The surface this binder covers, on a bacterial acyl-CoA thioester hydrolase, is made mostly of strands, bordered by helix and loop residues and by both ends of the chain. It mixes nonpolar side chains with charged ones and exposed backbone.

Target sequence: MHTLPIQLRFNDIDTMGHVNNAVIMEFFDLGKARFFHECGFDTDMEDFTVMVVHVEVDFRGQIHLYDNVSVETAVERVGNKSLHLFQRVVKADGTLCAECRTVMSGYSRSAGTSAAIPDAVRALLTA

Starting antibody Fv: VH: QVQLQQPGTDLVKPGASVKLSCKASGYTFTYYYIHWVKQRPGQGLEWIGNILPVDGVINQNEKFKNKATLTVDKSSSTAYMHLSSLTSEDSAVYYCAITKRMGGYWGQGTTLTVSS VL: DIVMTQSQKFMSTSVGDRVSVTCKASQNIHFLLAWYQQKPGQSPKALIYSSSQRFSGVPDRFTGSGSGTDFTLTISDVQSEDLTEYFCEQLYSRPRTFGGGTKLEIK

The two are predicted to dock like this:
């Protein structure tokens, strides 16, 4: 799986001494962004983009300031109008901290509605 | 396309060491764990461990902790596995592999023979 | 460790038949399963990822199904080149583990 090490910041830690769940969602977003960049998918196309329409997250373990963590990202499947991603946040020792399944919908800016995933984009995501 | 190039064969004596190589191309080397897998004749596949090139993080099957050492050279996009104190039980095919879409791309494997 | 079980070591089939190879995980692995084909003297070739998605260049006669603990690789219209070995891999947790393999043989 595509794996991005996360640099934890002091402000990622709440008063309970661990990374806030909302911040973990930001790690999943960063993992997606880097993954799309590395596969060549231009999410800033003039008319086509993908938008998150559904997210399921399981929080499995706490993350502390000095933990070494990364976010893993993979395509689960590409539907006609949908992109399904699986992601995890893991510690360097393999400890599972969180799992995330994301559904993204293809979207046309000009039509203002859902759109089929273009063949060129599908090819990049399934290469 | 993803390619993982491994030498076809290596012949070594018991007690020696060997360094197996896996040269990667066709993807961003730094962001994907490289896995090593052992296959003995008539036996199943055993996961040895992996290494993430971007930061050098290693996860290793406890069975191989004192047998195998994993390294990478990012400048050549090459992964290495060093096997020490070789015995006949180390004779096997050794694969490198990566996982991109929750499924593996495998090298052709190196057949290691440990013989006196 | 997650144990991957392929209960049939050998399966007899004929060219043109439909055959199903099963794989069972000892715990829930969601959809994190891959199927491989391995011909004698060759490295594993990926067929299916994410339990049901075909790799590029894999013929439509190969289909994967299942989630959780029970997974199936189905080969419709079996060809002579398909009479070889198939195994599964779970990608959910470390260590990565493999099924023991299923050999398809001529009936």

Binder residues are marked HC for the heavy chain or LC for the light chain, numbered sequentially along each, and unmarked residues belong to the target. All structures and outcomes here are model predictions rather than measurements.

At the start, CDR-H1 lies along the target's first residues and Glu38, while CDR-H2 covers Thr3, Pro5 and Ala92. CDR-H3 reaches both termini, Ala74 and Phe86, and the light chain sits around Glu76, Phe86 and Arg88.

Trial 1 puts phenylalanine in place of HC Tyr32, aspartate in place of LC Ser52 and histidine in place of LC Leu91. Computationally, this binder compares very unfavorably with the starting design, which remains the running best. HC Tyr32 rests against Met1 and His2, LC Leu91 grazes Arg88, and LC Ser52 has no lasting contact. The variant cannot be placed reliably on the target, so there are no new contacts to show which mutation is responsible.

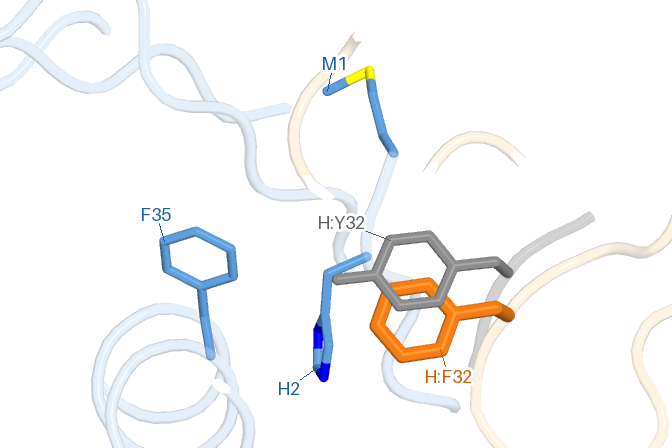
Phenylalanine in place of HC Tyr32 near Met1, His2 and Phe35, with the old side chain gray, the new one orange and target residues blue. Dashes in these pictures mark polar contacts in a single prediction; the text goes by what most predictions agree on, which may be fewer bonds.

In trial 2, should the binder carry arginine in place of HC Lys100 and asparagine in place of HC Arg101, its predicted affinity will rise. HC Arg101 lies against Thr126 and Ala127 and hydrogen-bonds to their backbone, whereas the shorter asparagine bonds to the backbone of Val75 and Leu125. HC Arg100 takes over the bond to Ala127, which the lysine only brushes. The pair may help by anchoring CDR-H3 to separate stretches of the target, and both are carried forward.

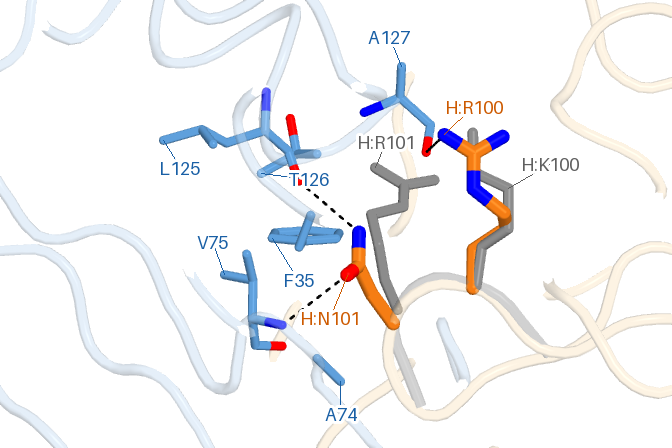
Arginine in place of HC Lys100 and asparagine in place of HC Arg101, with Val75, Leu125, Thr126 and Ala127.

The trial 3 variant, with isoleucine in place of HC Thr28, lysine in place of HC Thr99 and serine in place of HC Arg100, shows sharply reduced predicted binding. In the running best, these positions respectively skim Glu38, pair backbones with Met1 and bond to Ala127. No dependable pose emerges, but serine may be too short to reach Ala127, and lysine may be unwelcome near the positive amino terminus. None is kept.

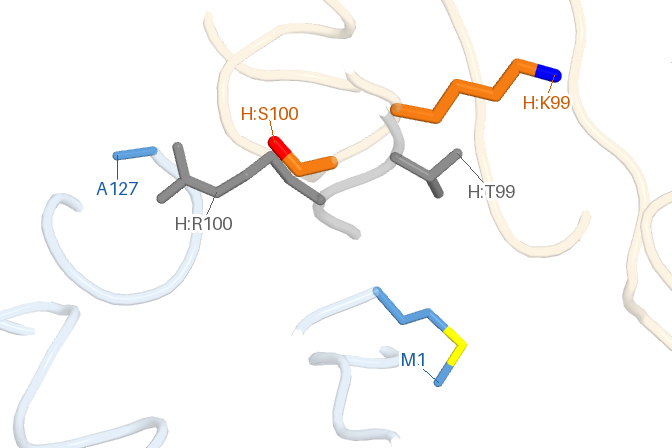
Lysine in place of HC Thr99 and serine in place of HC Arg100, overlaid on the earlier pose with Met1 and Ala127.

Trial 4 examines binding with phenylalanine in place of HC Val57 and alanine in place of LC Leu32, and the computed result is a large loss relative to the running best. The valine sits against Ala92 and the leucine against Phe86. The variant's placement is uncertain, though a ring could crowd the first contact and alanine could leave a gap at the second. Both are dropped.

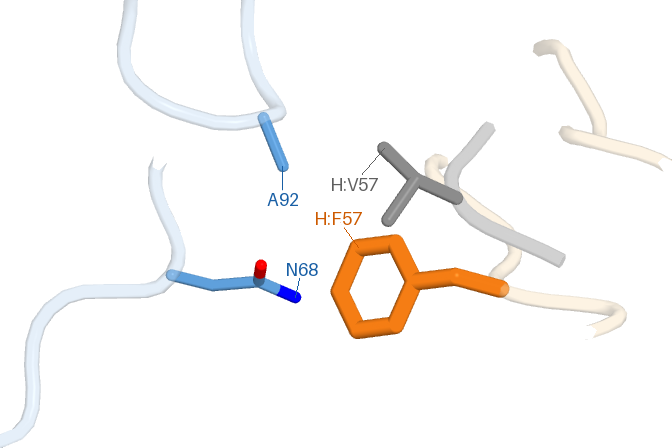
Phenylalanine in place of HC Val57, with Asn68 and Ala92.

If the binder receives tryptophan in place of HC Val57, methionine in place of LC Phe31 and tryptophan in place of LC Tyr92, as in trial 5, predicted binding goes down steeply. LC Phe31 normally spreads across Glu76, Phe86 and Arg101, and the backbone of LC Tyr92 bonds to Arg88. Losing a flat ring or adding bulk near Ala92 and Arg88 could spoil the fit, but there is no trustworthy pose to confirm it. The running best stands.

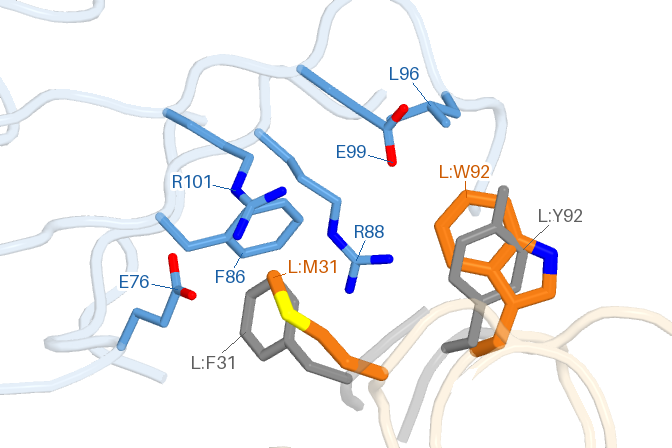
Methionine in place of LC Phe31 and tryptophan in place of LC Tyr92, overlaid on the earlier pose with Glu76, Phe86, Arg88 and Arg101.

Were the binder to take on trial 6's tyrosine in place of LC Phe31 and tryptophan in place of LC Tyr92, the expected result would be a severe loss of binding. Both positions stay aromatic, yet the variant finds no convincing pose and is discarded. The tryptophan shared with trial 5 is a suspect, although both trials also alter LC Phe31.

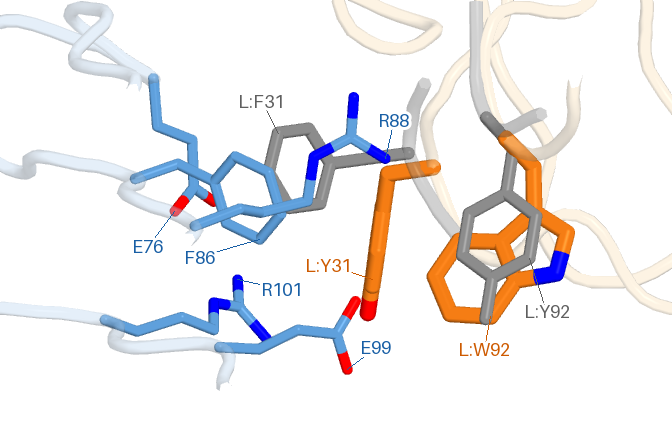
Tyrosine in place of LC Phe31 and tryptophan in place of LC Tyr92, overlaid on the earlier pose with Glu76, Phe86, Arg88 and Arg101.

Trial 7 puts leucine in place of both HC Met102 and HC Gly104. Computationally, this binder compares favorably with the running best, and both mutations are kept. HC Leu102 retains methionine's contacts with Met1 and Ala74 and also reaches Phe86, suggesting that a branched side chain suits this nonpolar patch. Elsewhere, HC Thr28 settles against Glu38, HC Thr99 against Met1, and HC Tyr105 bonds to the Ala127 backbone. HC Leu104 makes no stable contact but may restrain the loop, so the credit cannot be divided.

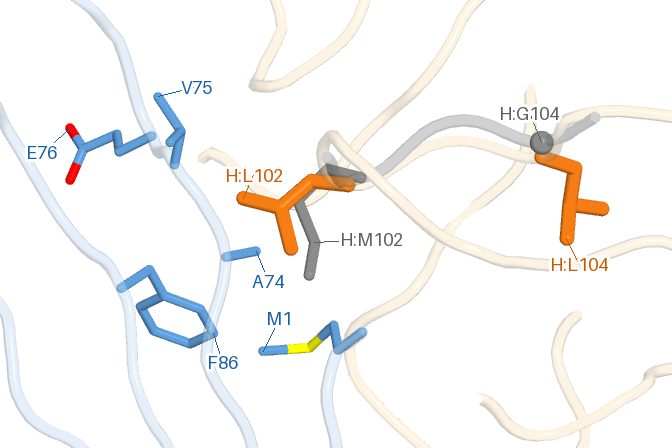
Leucine in place of HC Met102 and HC Gly104, with Met1, Ala74 and Phe86.

In trial 8, should the binder carry phenylalanine in place of HC Tyr32 and glutamate in place of HC Thr99, its modelled affinity will hold about steady. The ring still covers Met1 and His2, so its hydroxyl seems dispensable. HC Glu99 preserves the backbone pairing with Met1 and exchanges packing for another hydrogen bond there. HC Asp55 gains contact with Pro5, while HC Tyr105 loses its bond to Ala127. Neither mutation is adopted.

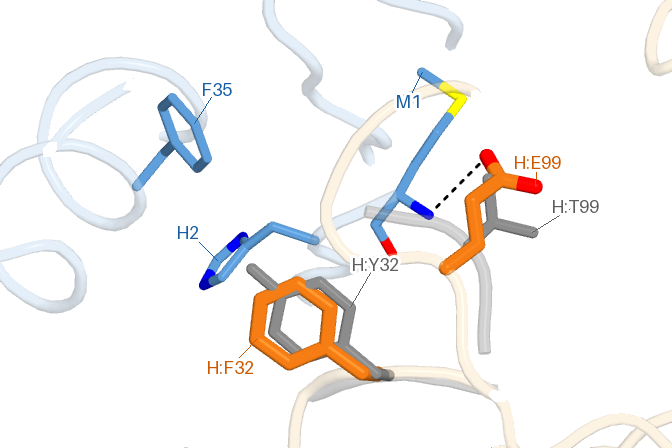
Phenylalanine in place of HC Tyr32 and glutamate in place of HC Thr99, with Met1, His2 and Phe35.

The trial 9 variant, with glutamate in place of HC Thr99, isoleucine in place of HC Arg100 and leucine in place of LC Arg94, shows essentially unchanged predicted binding. Glutamate makes the same exchange at Met1. HC Arg100 by now only grazes Met1, Ala74 and Ala127, as does isoleucine, and LC Leu94 gives up arginine's contact with Gly94. These arginines appear to contribute little at this stage, and the running best is unaltered.

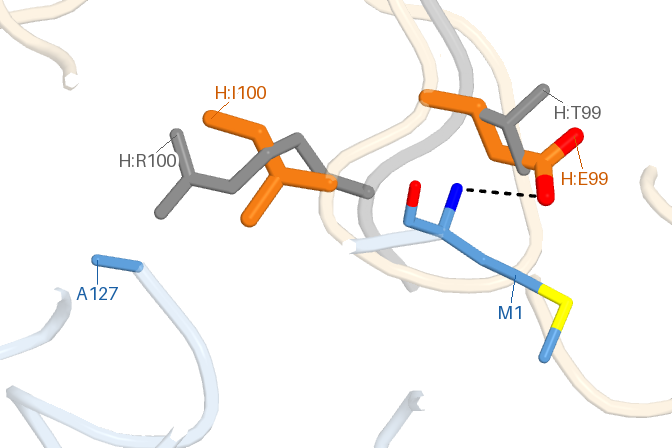
Glutamate in place of HC Thr99 and isoleucine in place of HC Arg100, with Met1 and Ala127.

Trial 10 examines binding with phenylalanine in place of HC Tyr105 and asparagine in place of LC Ser50, and the prediction is a heavy loss relative to the running best. Phenylalanine has no hydroxyl to offer the Ala127 backbone. LC Ser50 fits against Glu76 and bonds to its backbone, where asparagine may be too large. The variant has no reliable pose and is set aside. Since trial 8 loses the Ala127 bond without evident cost, suspicion leans toward the light chain mutation.

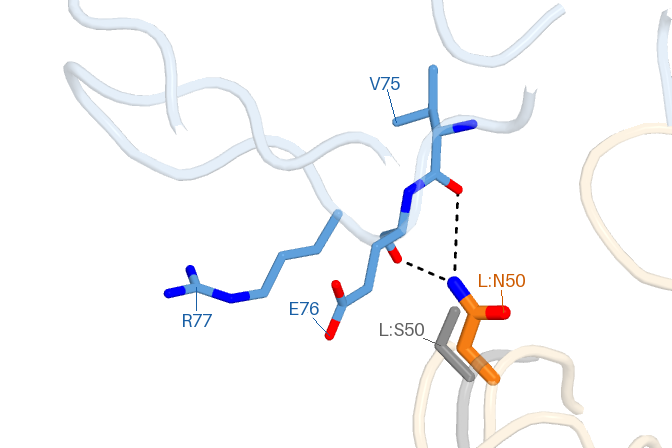
Asparagine in place of LC Ser50, with Val75, Glu76 and Arg77.

If trial 11's asparagine in place of HC Tyr31, methionine in place of HC Tyr33 and aspartate in place of LC Gln53 are applied, computed binding goes far down. HC Tyr31 lies against His2, Leu4 and Glu38, bonds to Arg34 and pairs backbones with Thr3, a spread that asparagine is unlikely to cover. HC Tyr33 touches Thr3 and LC Gln53 touches Arg77. With the new pose unresolved, any of the mutations could matter, and all are rejected.

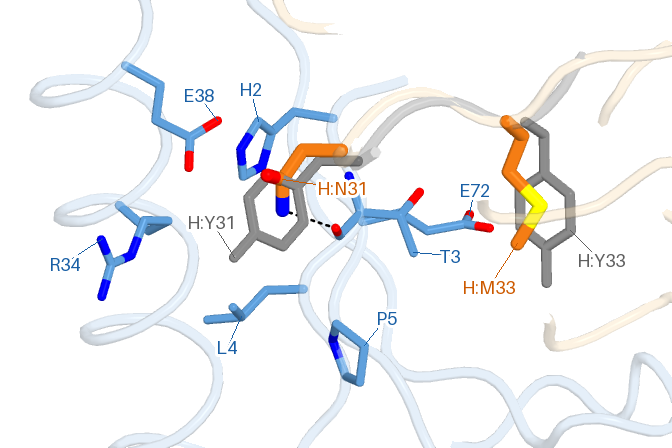
Asparagine in place of HC Tyr31 and methionine in place of HC Tyr33, with His2, Thr3, Arg34 and Glu38.

Were the binder to take on arginine in place of HC Tyr31, isoleucine in place of HC Leu52 and phenylalanine in place of HC Tyr105, as in trial 12, the result would be a large predicted loss of binding. Arginine could be repelled by Arg34, isoleucine changes the shape presented to Thr3, and the hydroxyl near Ala127 again disappears. Without a credible pose these remain possibilities, and nothing is carried forward.

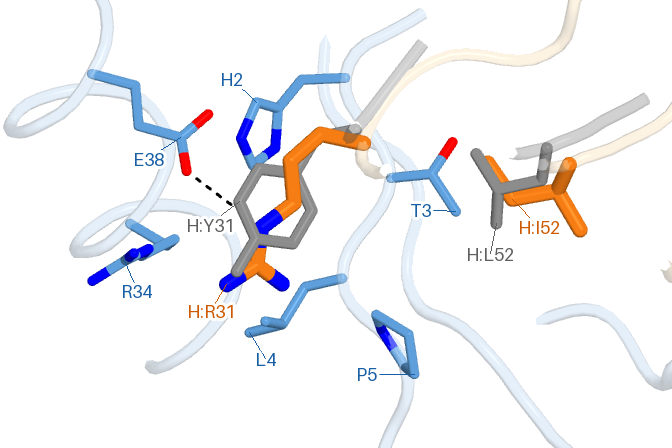
Arginine in place of HC Tyr31 and isoleucine in place of HC Leu52, with His2, Thr3, Arg34 and Glu38.

Trial 13 puts lysine in place of HC Tyr33, asparagine in place of HC Asp55 and glutamate in place of HC Thr99. Computationally, this binder compares favorably with the running best and replaces it. HC Lys33 trades packing against Thr3 for a salt bridge with Glu72. HC Asn55 brushes Asn68 and Ser70 as well as Pro5, and HC Glu99 keeps the backbone pairing with Met1. HC Asn59 gains bonds to the backbone of Ala92 and Gly94, while HC Tyr105 releases Ala127. The salt bridge is a plausible source of the gain, though no variant isolates it.

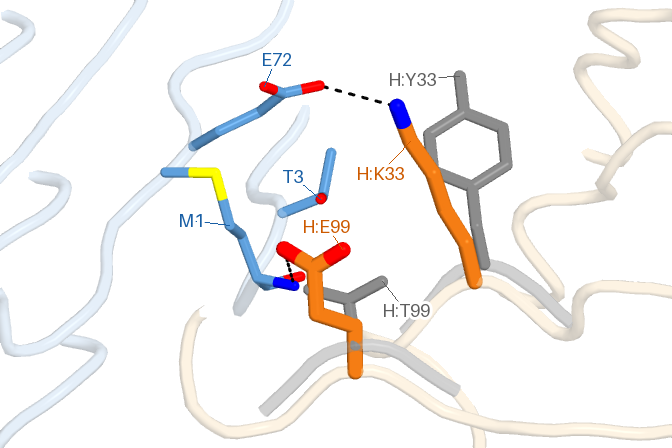
Lysine in place of HC Tyr33 and glutamate in place of HC Thr99, with Met1, Thr3 and Glu72.

In trial 14, should the binder carry asparagine in place of HC Thr28, aspartate in place of LC Ser52 and phenylalanine in place of LC Arg96, its predicted affinity will stay about level. Asparagine skims Glu38 just as threonine does, and neither light chain position holds a contact before or after. The running best stays as it is.

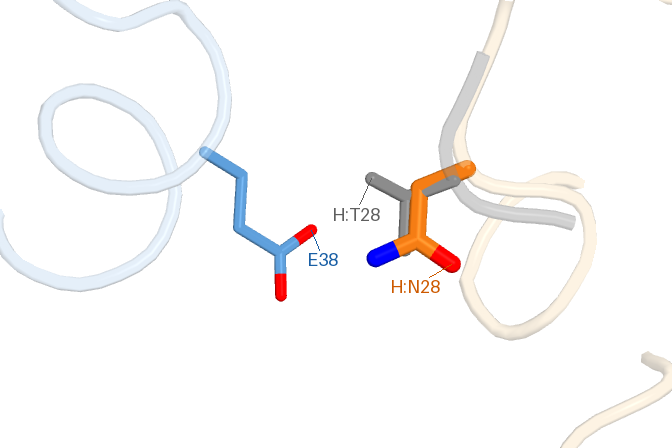
Asparagine in place of HC Thr28, with Glu38.

The trial 15 variant, with asparagine in place of HC Thr28 and leucine in place of LC Phe55, shows reduced predicted binding and is not kept. Here HC Asn28 turns the glancing contact with Glu38 into a hydrogen bond, while neither LC Phe55 nor its replacement steadily touches the target. The contacts do not explain the loss.

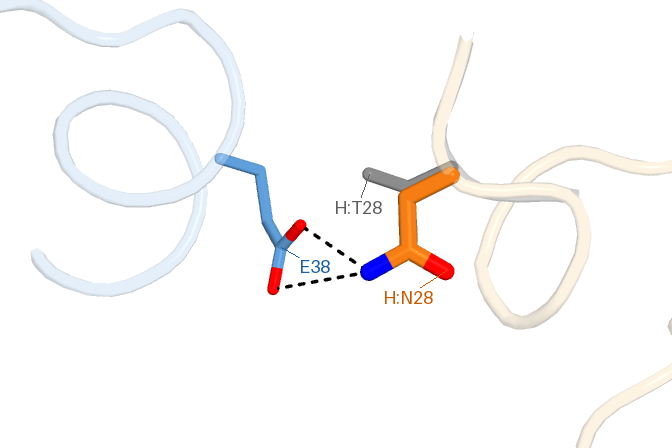
Asparagine in place of HC Thr28, beside Glu38.

Trial 16 examines binding with asparagine in place of HC Thr28, valine in place of HC Asn101 and aspartate in place of LC Ser52, and the computed result is a gain over the running best. HC Asn28 again bonds to Glu38, and LC Asp52 has no lasting contact. HC Asn101 by now bonds to the Thr126 backbone, whereas valine nestles against that residue. The other two mutations bring no gain in trial 14, which points toward valine's nonpolar contact without isolating it. All three are kept.

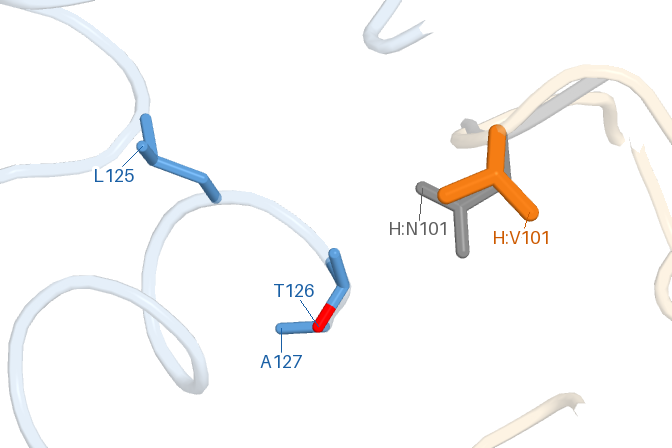
Valine in place of HC Asn101, with Leu125, Thr126 and Ala127.

The trial 16 design is the best overall, predicted to bind far better than the start and with a confidently modelled interface.

Final sequence: VH: QVQLQQPGTDLVKPGASVKLSCKASGYNFTYYKIHWVKQRPGQGLEWIGNILPVNGVINQNEKFKNKATLTVDKSSSTAYMHLSSLTSEDSAVYYCAIERVLGLYWGQGTTLTVSS VL: DIVMTQSQKFMSTSVGDRVSVTCKASQNIHFLLAWYQQKPGQSPKALIYSSDQRFSGVPDRFTGSGSGTDFTLTISDVQSEDLTEYFCEQLYSRPRTFGGGTKLEIK

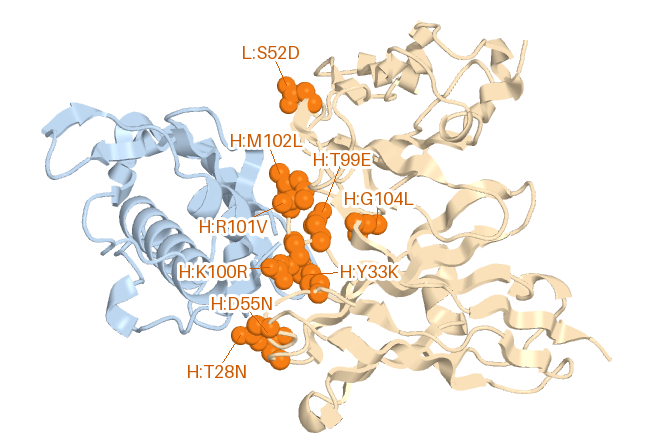
The whole final complex, with the target pale blue, the binder pale orange and side chains that differ from the start as orange spheres.

The predictions favor a binder that holds the target's amino-terminal stretch with aromatic rings at HC 31 and HC 32, and with backbone pairing from HC 31 and HC 99, the latter accepting threonine or glutamate. They favor branched nonpolar side chains in CDR-H3, with HC Leu102 over Met1, Ala74 and Phe86 and HC Val101 against Thr126. Polar partners complete the heavy chain's grip: HC Lys33 for Glu72, HC Asn28 for Glu38 and HC Asn59 for the backbone of Ala92 and Gly94. On the light chain, they favor keeping LC Phe31 and LC Leu32 on Phe86, small LC Ser50 beside Glu76 and LC Tyr92 by Arg88.

They disfavor variants that replace HC Tyr31, shrink LC Leu32, put lysine at HC 99 or histidine at LC 91, or add bulk at HC 57, LC 50 or LC 92. Because every trial combines mutations, each of these preferences for a single position remains an inference.